Fitting an antibody Fv to a bacterial DUF4242 protein

A surface that mixes oily and charged side chains poses a double problem: a binder must cover the nonpolar parts while leaving the charges with either water or a partner. This largely helical site on a bacterial DUF4242 domain-containing protein was such a surface. All structures and binding effects here were model predictions, and experiments might show something different.

Target: MKKHFICTHTYMSDEIKDKFFEDTKNLTDKELFDGMKTEKAELLQHWMGTEDFFYCHWYAEDEDAIFSALEQMGMNDVMVTLPTETQRYVSYDTLTGQPMVNPADLTK

Starting Fv: VH: QVQLQESGPGLVKPSQTLSLTCSFSGFSLAKDLFLNGWIRQPSGKGLEWLAHISLGDRKQYNPSLKSRLTISKDTSKNQVSLKITSVTAADTAVYFCARQKIPGPALDSWGQGTLVTVSS VL: DIQMTQSTSSLSASVGDRVTITCRASQSIDGKLNWYQQKPGKAVKLLIYWASTLQSGVPSRFSGSGSGTDYTLTISSLQQEDFATYFCQQVFSAPPTFGQGTKLEIK

Folding the sequences together gives this model.
Amino acid sequence: MKKHFICTHTYMSDEIKDKFFEDTKNLTDKELFDGMKTEKAELLQHWMGTEDFFYCHWYAEDEDAIFSALEQMGMNDVMVTLPTETQRYVSYDTLTGQPMVNPADLTK
Amino acid sequence: QVQLQESGPGLVKPSQTLSLTCSFSGFSLAKDLFLNGWIRQPSGKGLEWLAHISLGDRKQYNPSLKSRLTISKDTSKNQVSLKITSVTAADTAVYFCARQKIPGPALDSWGQGTLVTVSS
Amino acid sequence: DIQMTQSTSSLSASVGDRVTITCRASQSIDGKLNWYQQKPGKAVKLLIYWASTLQSGVPSRFSGSGSGTDYTLTISSLQQEDFATYFCQQVFSAPPTFGQGTKLEIK
């Protein structure tokens, strides 16, 4: 059963970051997202600023599935990844007008 | 510009260790973002992925052969090596080195291959 | 492991022909399929990745299609230099696995 993770990805160095951007300047978002999809893990969302780290939303069986997907694409040499499992998602576009549920009450 | 060249023993006796070396030119194992690895092809048969090694020395092996495979690199010589222990006639094949550009799903540069025959 | 099957081991065709080569996976691979061209004495060449995306520098007469378990490589008008062996490769699940190849021969 797949779970939701927010992953912090940090580039290994400024040199690796710059080389990666140059090497991928013509890679489309569809190619990147589709390429990260495996049997056990898929990338759903990406948020990046100007810092040497960024965030991704992964839907995966476990942390090992995320690292395996990254390894298959060679990304573990580009960045260090810290997965954090989450259970509660709230978006402004999907507000219900109901009290927010404590994540601890969802997992038991 | 980018060239990969395999070097191997040609003939190896059963039970011995097969050693292969891939020399790269036109890119750097120390700096460039690629996965570098080995594929083999027995005569008249399909291709079989064996192993790859990354810039950061991360290694992956084909699970069916994992106990017999060792991949390594020497960045000062710009070379990747593969060892296969306890060889049999089933290990007779053309051995290719290849690279995978990161990120990417595909082997975008290959060597010409080197034939290795396992025979008594 | 995911088994890749190219049911036709050899095809004969003439220059100018439209040629289709097929590849079937033992389970759905979500379009994670590559096509390669192999000629004797030459380095293997990547043609198509992710089922349908043409590699830079590959002629537009090559195209790929398919989904799920069934994939095809098409050459719209065969040229002299296209006589070679063609392999598919899945990259959906480790280890990556290849089909056994389809040799395209001059008629």

HC and LC mark the binder's heavy and light chains, and residues without a prefix belong to the target. Numbering is sequential along each chain. Each variant was compared with the incumbent, the best design up to that point.

1. Between the starting design and the HC S54R variant, the better predicted binder was the start, by far. In CDR-H2, HC S54 had hydrogen-bonded to target D77. Arginine could in principle pair with that carboxylate, but the variant could not be placed reliably, perhaps for lack of room.

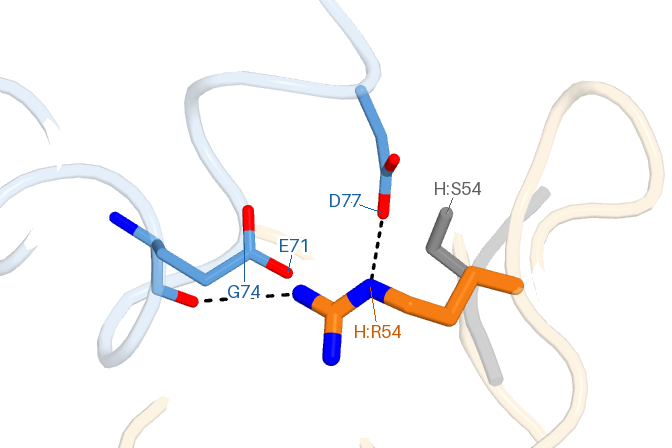
HC S54R, with the old side chain in gray, the new one in orange, and target E71, G74 and D77 in blue. Only one of the repeated predictions is pictured each time, with dashes for its possible hydrogen bonds; the text follows the consensus of the predictions, so the two can differ.

2. With HC P103K and HC G104I in CDR-H3, predicted engagement remained about steady, and the start was kept. The lysine retained proline's contacts with target F20, T24 and L27, added L32, M36 and M75, and hydrogen-bonded to the target backbone. The isoleucine reached L27, while LC W50 lost M73. Broader contact brought no evident benefit.

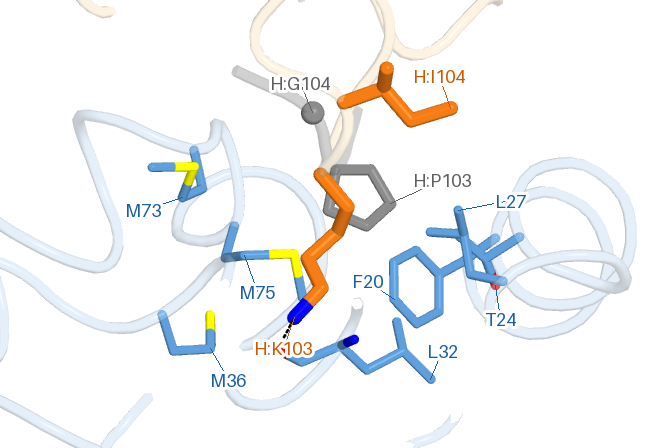
HC P103K and HC G104I among target F20, T24, L27, L32, M36, M73 and M75.

3. The form carrying HC D32Y and HC L33W was predicted to grip far less tightly. In CDR-H1, the aspartate had formed a salt bridge with target K19, and the leucine had nestled against K19, F20 and V78. No dependable complex emerged; lost charge, added bulk or both could have been responsible.

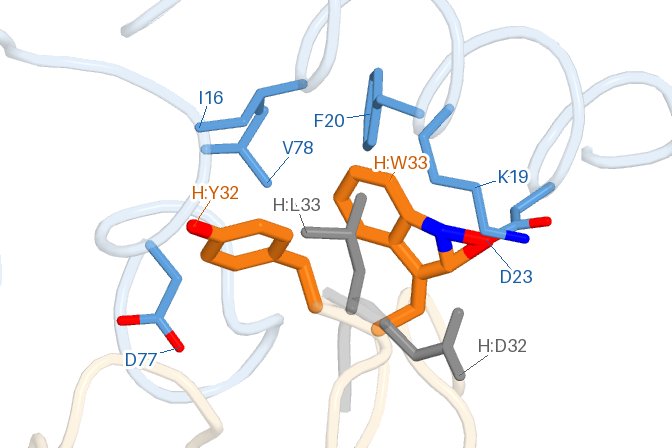
HC D32Y and HC L33W near target I16, K19, F20 and V78.

4. The LC F92Q variant lost predicted affinity. The CDR-L3 phenylalanine had rested against target loop residues T38 and E39. Glutamine's placement was uncertain, but the loss suggested that this loop favored a broad ring over a flexible polar chain.

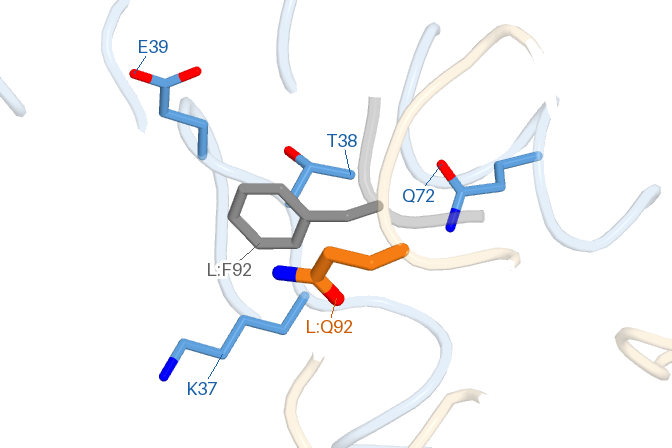
LC F92Q beside target K37, T38 and E39.

5. Predicted affinity for HC G104I alone went up, making this variant the incumbent. Glycine had only grazed target M73, whereas isoleucine met L27, plausibly burying more nonpolar surface. LC S93 also gained a hydrogen bond to E39, and LC W50 lost M73. HC P103K had apparently cancelled this benefit in variant 2, perhaps by putting a charge in oily surroundings.

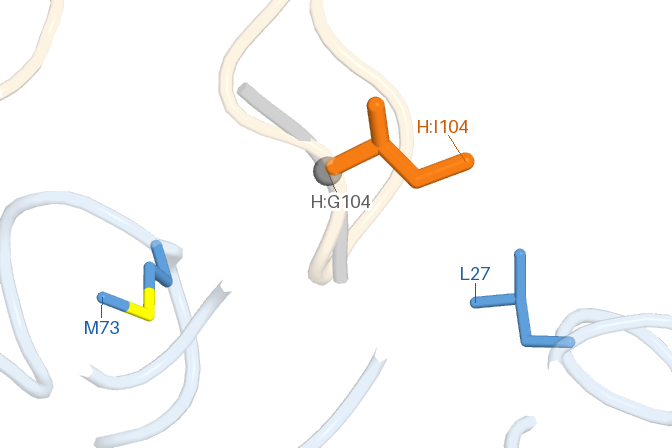
HC G104I with target L27 and M73.

6. According to the model, HC K31T with LC W50S likely enhanced binding, and both edits were carried forward. HC position 31 only brushed target K19 before and after. In CDR-L2, serine gave up tryptophan's contacts with E31 and G35, while HC P103 exchanged T24 for L32 and M36. CDR-H3 may have settled more favorably, but neither edit could be credited alone.

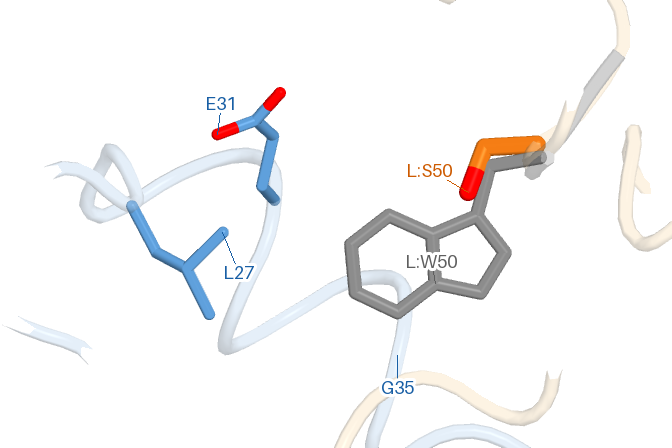
LC W50S near target L27, E31 and G35.

7. Of the incumbent and the HC L33D variant, the incumbent was by far the better predicted binder. Leucine had sat among target I16, K19, F20 and V78. The variant found no convincing fit, probably because stripping water from a carboxylate is costly in a mostly nonpolar patch, even with a lysine nearby.

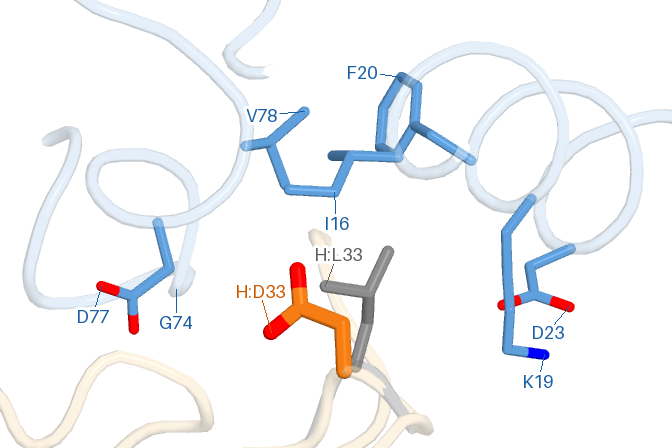
HC L33D among target I16, K19, F20 and V78.

8. With HC T31S and HC R58K, modelled engagement faded. HC position 31 stayed peripheral. In CDR-H2, arginine had formed salt bridges to target E71 and D77; lysine still touched E71 and N76 but bridged only to D77. Arginine's broad charged group may have spanned the acids better, although the edits were not separated.

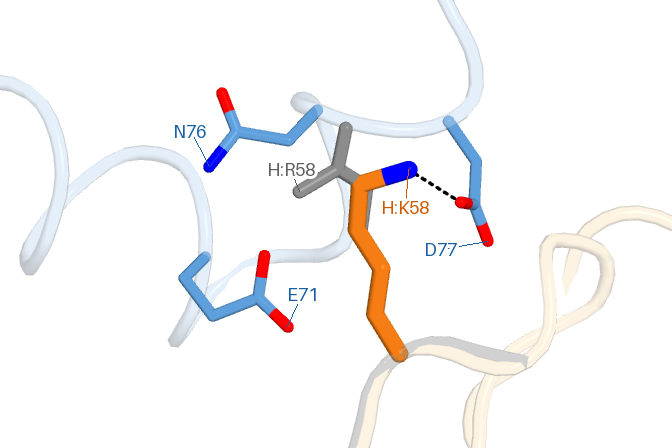
HC R58K with target E71, N76 and D77.

9. The HC I104T form was computed to grip less tightly. In the incumbent, isoleucine now lay against target G35, where the absence of a side chain leaves the helix backbone accessible. Threonine merely skimmed L27 and E31, and HC P103 lost F20. The smaller, more polar residue seemed to cover this surface poorly.

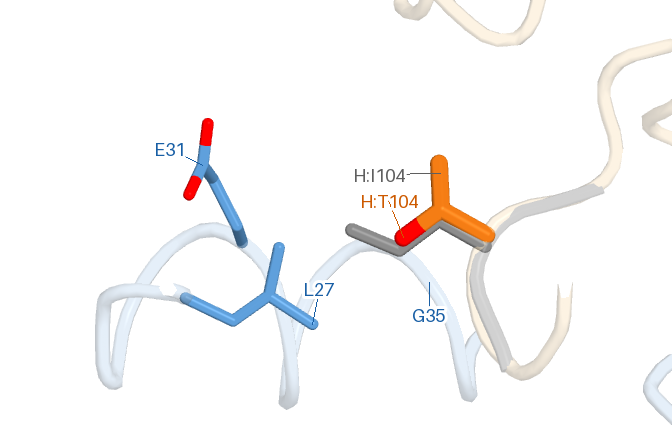
HC I104T beside target L27, E31 and G35.

10. The HC D32E variant roughly kept its predicted affinity, and the incumbent stayed. Glutamate preserved the salt bridge to target K19 but came close to the like-charged D23. That repulsion may have offset a new hydrogen bond from HC Q60 to the E71 backbone.

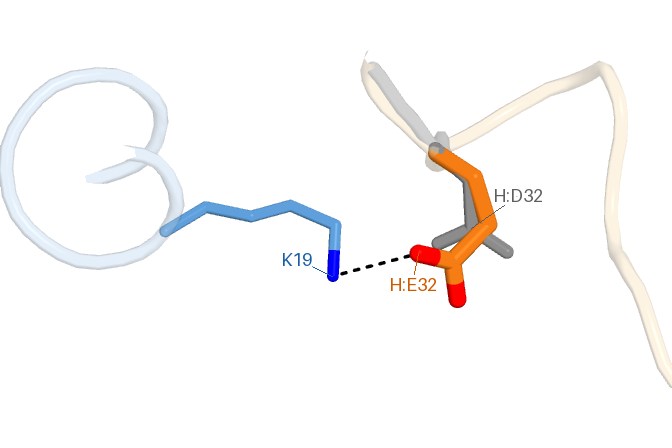
HC D32E with target K19.

11. Predicted affinity for HC G56I with HC I104V went down. In CDR-H2, glycine's backbone hydrogen bond to target D77 gave way to isoleucine's contact with M12 and D77. Valine lost the G35 contact and scarcely reached L27, while contacts with V78, M73 and L32 disappeared elsewhere. Either edit could have loosened the fit.

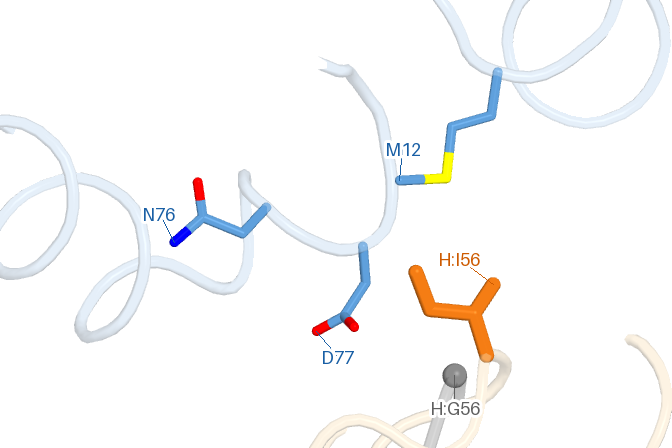
HC G56I near target M12, N76 and D77.

12. From what the model said, HC I104Y likely diminished binding. Tyrosine kept target G35 and added D34, but its neighbors shifted: F20 passed from HC P103 to HC I102, and LC K32 traded G35 for contacts with D34 and K37. The contacts did not clearly explain the loss, though the ring may have been too bulky.

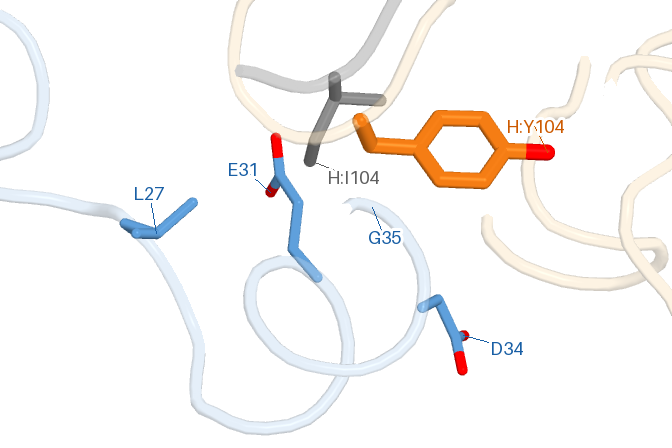
HC I104Y beside target L27, E31, D34 and G35.

13. Between the incumbent and the variant with HC D32P and HC Q60G, predictions strongly favored the incumbent. The edits removed the acid paired with target K19 and the glutamine lying against E71, and no trustworthy arrangement resulted. Proline restricts a backbone and glycine frees it, so altered loop shapes may also have contributed.

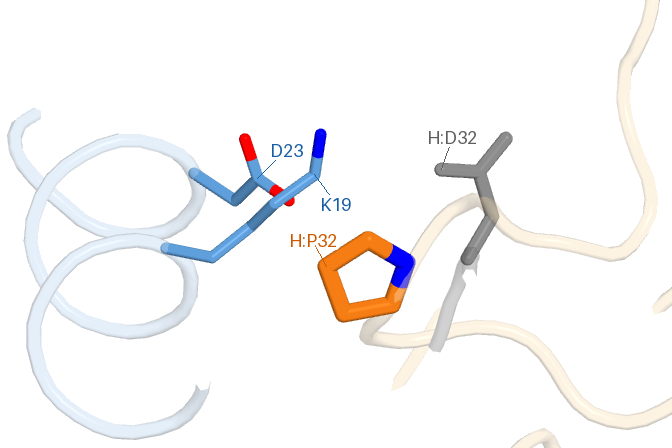
HC D32P with target K19 and D23.

14. The HC P105R variant's expected engagement held about steady, so the edit was not kept. This CDR-H3 proline had made no lasting contact. Arginine hydrogen-bonded to the backbone of target G35 and K37 and touched Q72 and M73. Losses elsewhere, including HC P103's contact with M36 and LC V91's hydrogen bond to Q72, may have balanced the gains.

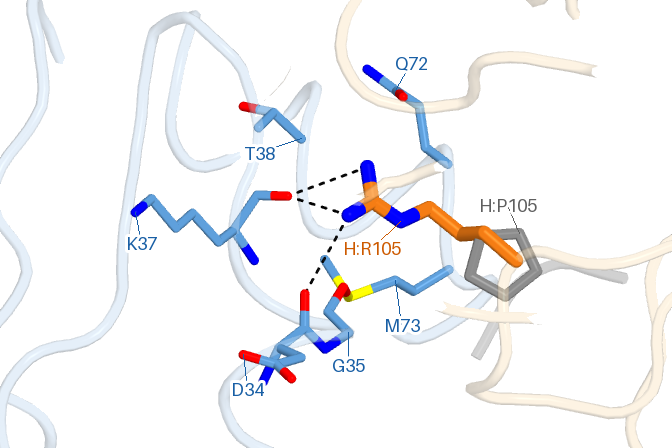
HC P105R among target G35, K37, Q72 and M73.

15. The form with HC G56H and HC I102G gripped far less tightly in the model. HC G56 had bonded through its backbone to target D77, and HC I102 in CDR-H3 had covered M73 and G74. Without a credible structure, crowding at the first position could not be distinguished from lost packing at the second.

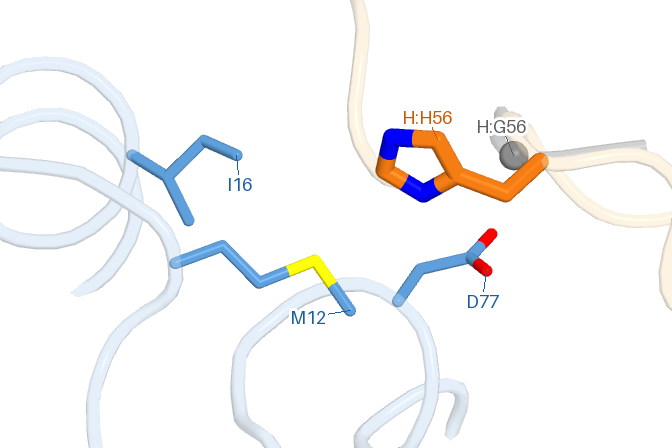
HC G56H near target M12, I16 and D77.

16. The LC F92W variant gained greatly in predicted affinity and became the incumbent. Tryptophan retained target T38 and E39 and extended to K37, although LC K32 lost K37 and HC Q60 lost E71. Its larger ring plausibly covered more of the carbon-rich portions of these polar residues, consistent with glutamine's poorer showing.

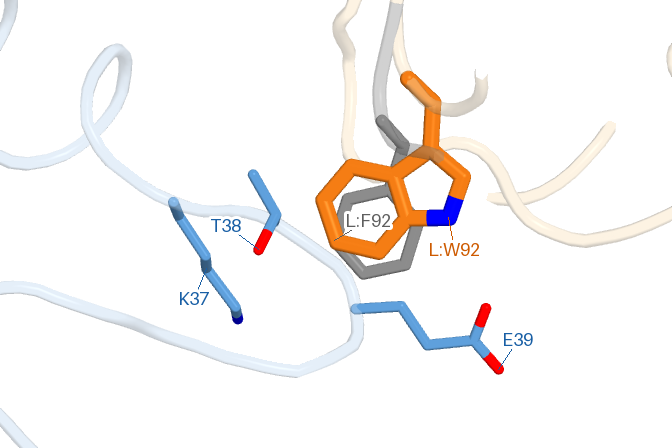
LC F92W beside target K37, T38 and E39.

17. Predicted affinity for HC S54A went down. Removing the hydroxyl removed the hydrogen bond to target D77, leaving only a faint contact. Together with the arginine variant, this suggested a need for a hydrogen-bond donor that was also small.

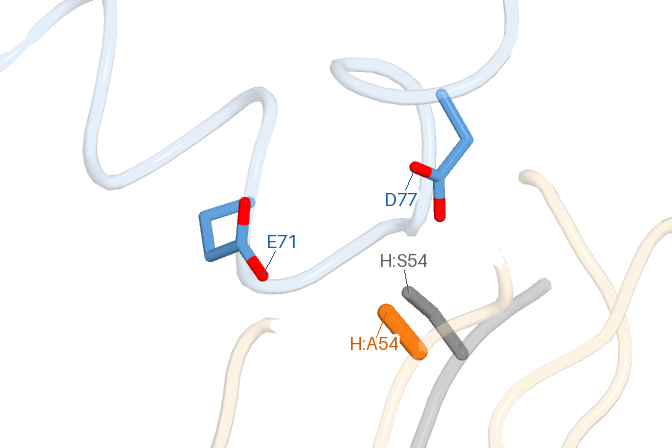
HC S54A with target E71 and D77.

18. By the model's account, HC P103F likely diminished binding. Phenylalanine kept target L32, M36 and M75, exchanged F20 for L27, and made a backbone hydrogen bond with M73. Meanwhile HC I102 lost M73 and LC K32 lost G35. Since lysine had also seemed unfavorable, proline's compact, rigid shape may have mattered beyond its nonpolar character.

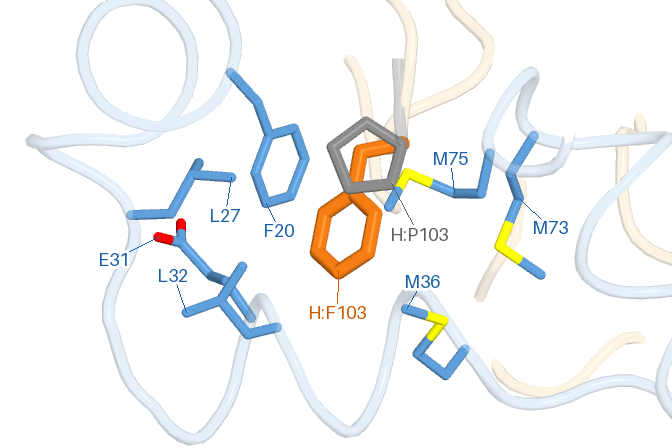
HC P103F among target F20, L27, L32, M36, M73 and M75.

The best design overall was variant 16, which carried HC K31T, HC G104I, LC W50S and LC F92W and was predicted to bind far better than the start.

Final Fv: VH: QVQLQESGPGLVKPSQTLSLTCSFSGFSLATDLFLNGWIRQPSGKGLEWLAHISLGDRKQYNPSLKSRLTISKDTSKNQVSLKITSVTAADTAVYFCARQKIPIPALDSWGQGTLVTVSS VL: DIQMTQSTSSLSASVGDRVTITCRASQSIDGKLNWYQQKPGKAVKLLIYSASTLQSGVPSRFSGSGSGTDYTLTISSLQQEDFATYFCQQVWSAPPTFGQGTKLEIK

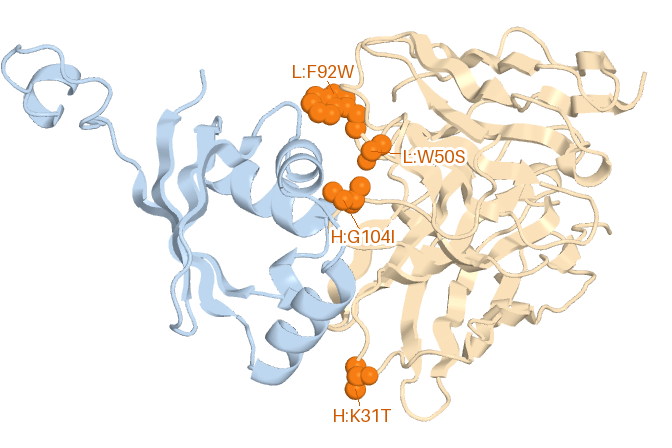
The whole final complex, with the target in pale blue, the binder in pale orange, and side chains differing from the start as orange spheres.

For this target, the predictions favored nonpolar side chains of well-matched size: leucine at HC 33 against I16, F20 and V78, proline at HC 103 against F20, L32, M36 and M75, and isoleucine at HC 104 over G35. They also favored a large aromatic at LC 92 along the loop from K37 to E39. HC I102 covered M73 and G74, though it was never edited alone.

Around the target's charges, they favored a small hydroxyl at HC 54 for D77 and accepted either acid at HC 32 for K19. Paired edits gave more tentative support to glycine at HC 56 and to arginine at HC 58, spanning E71 and D77. They argued against charge in the nonpolar patches, bulky replacements at HC 54 and 56, and extra contacts gained at the expense of well-seated neighbors.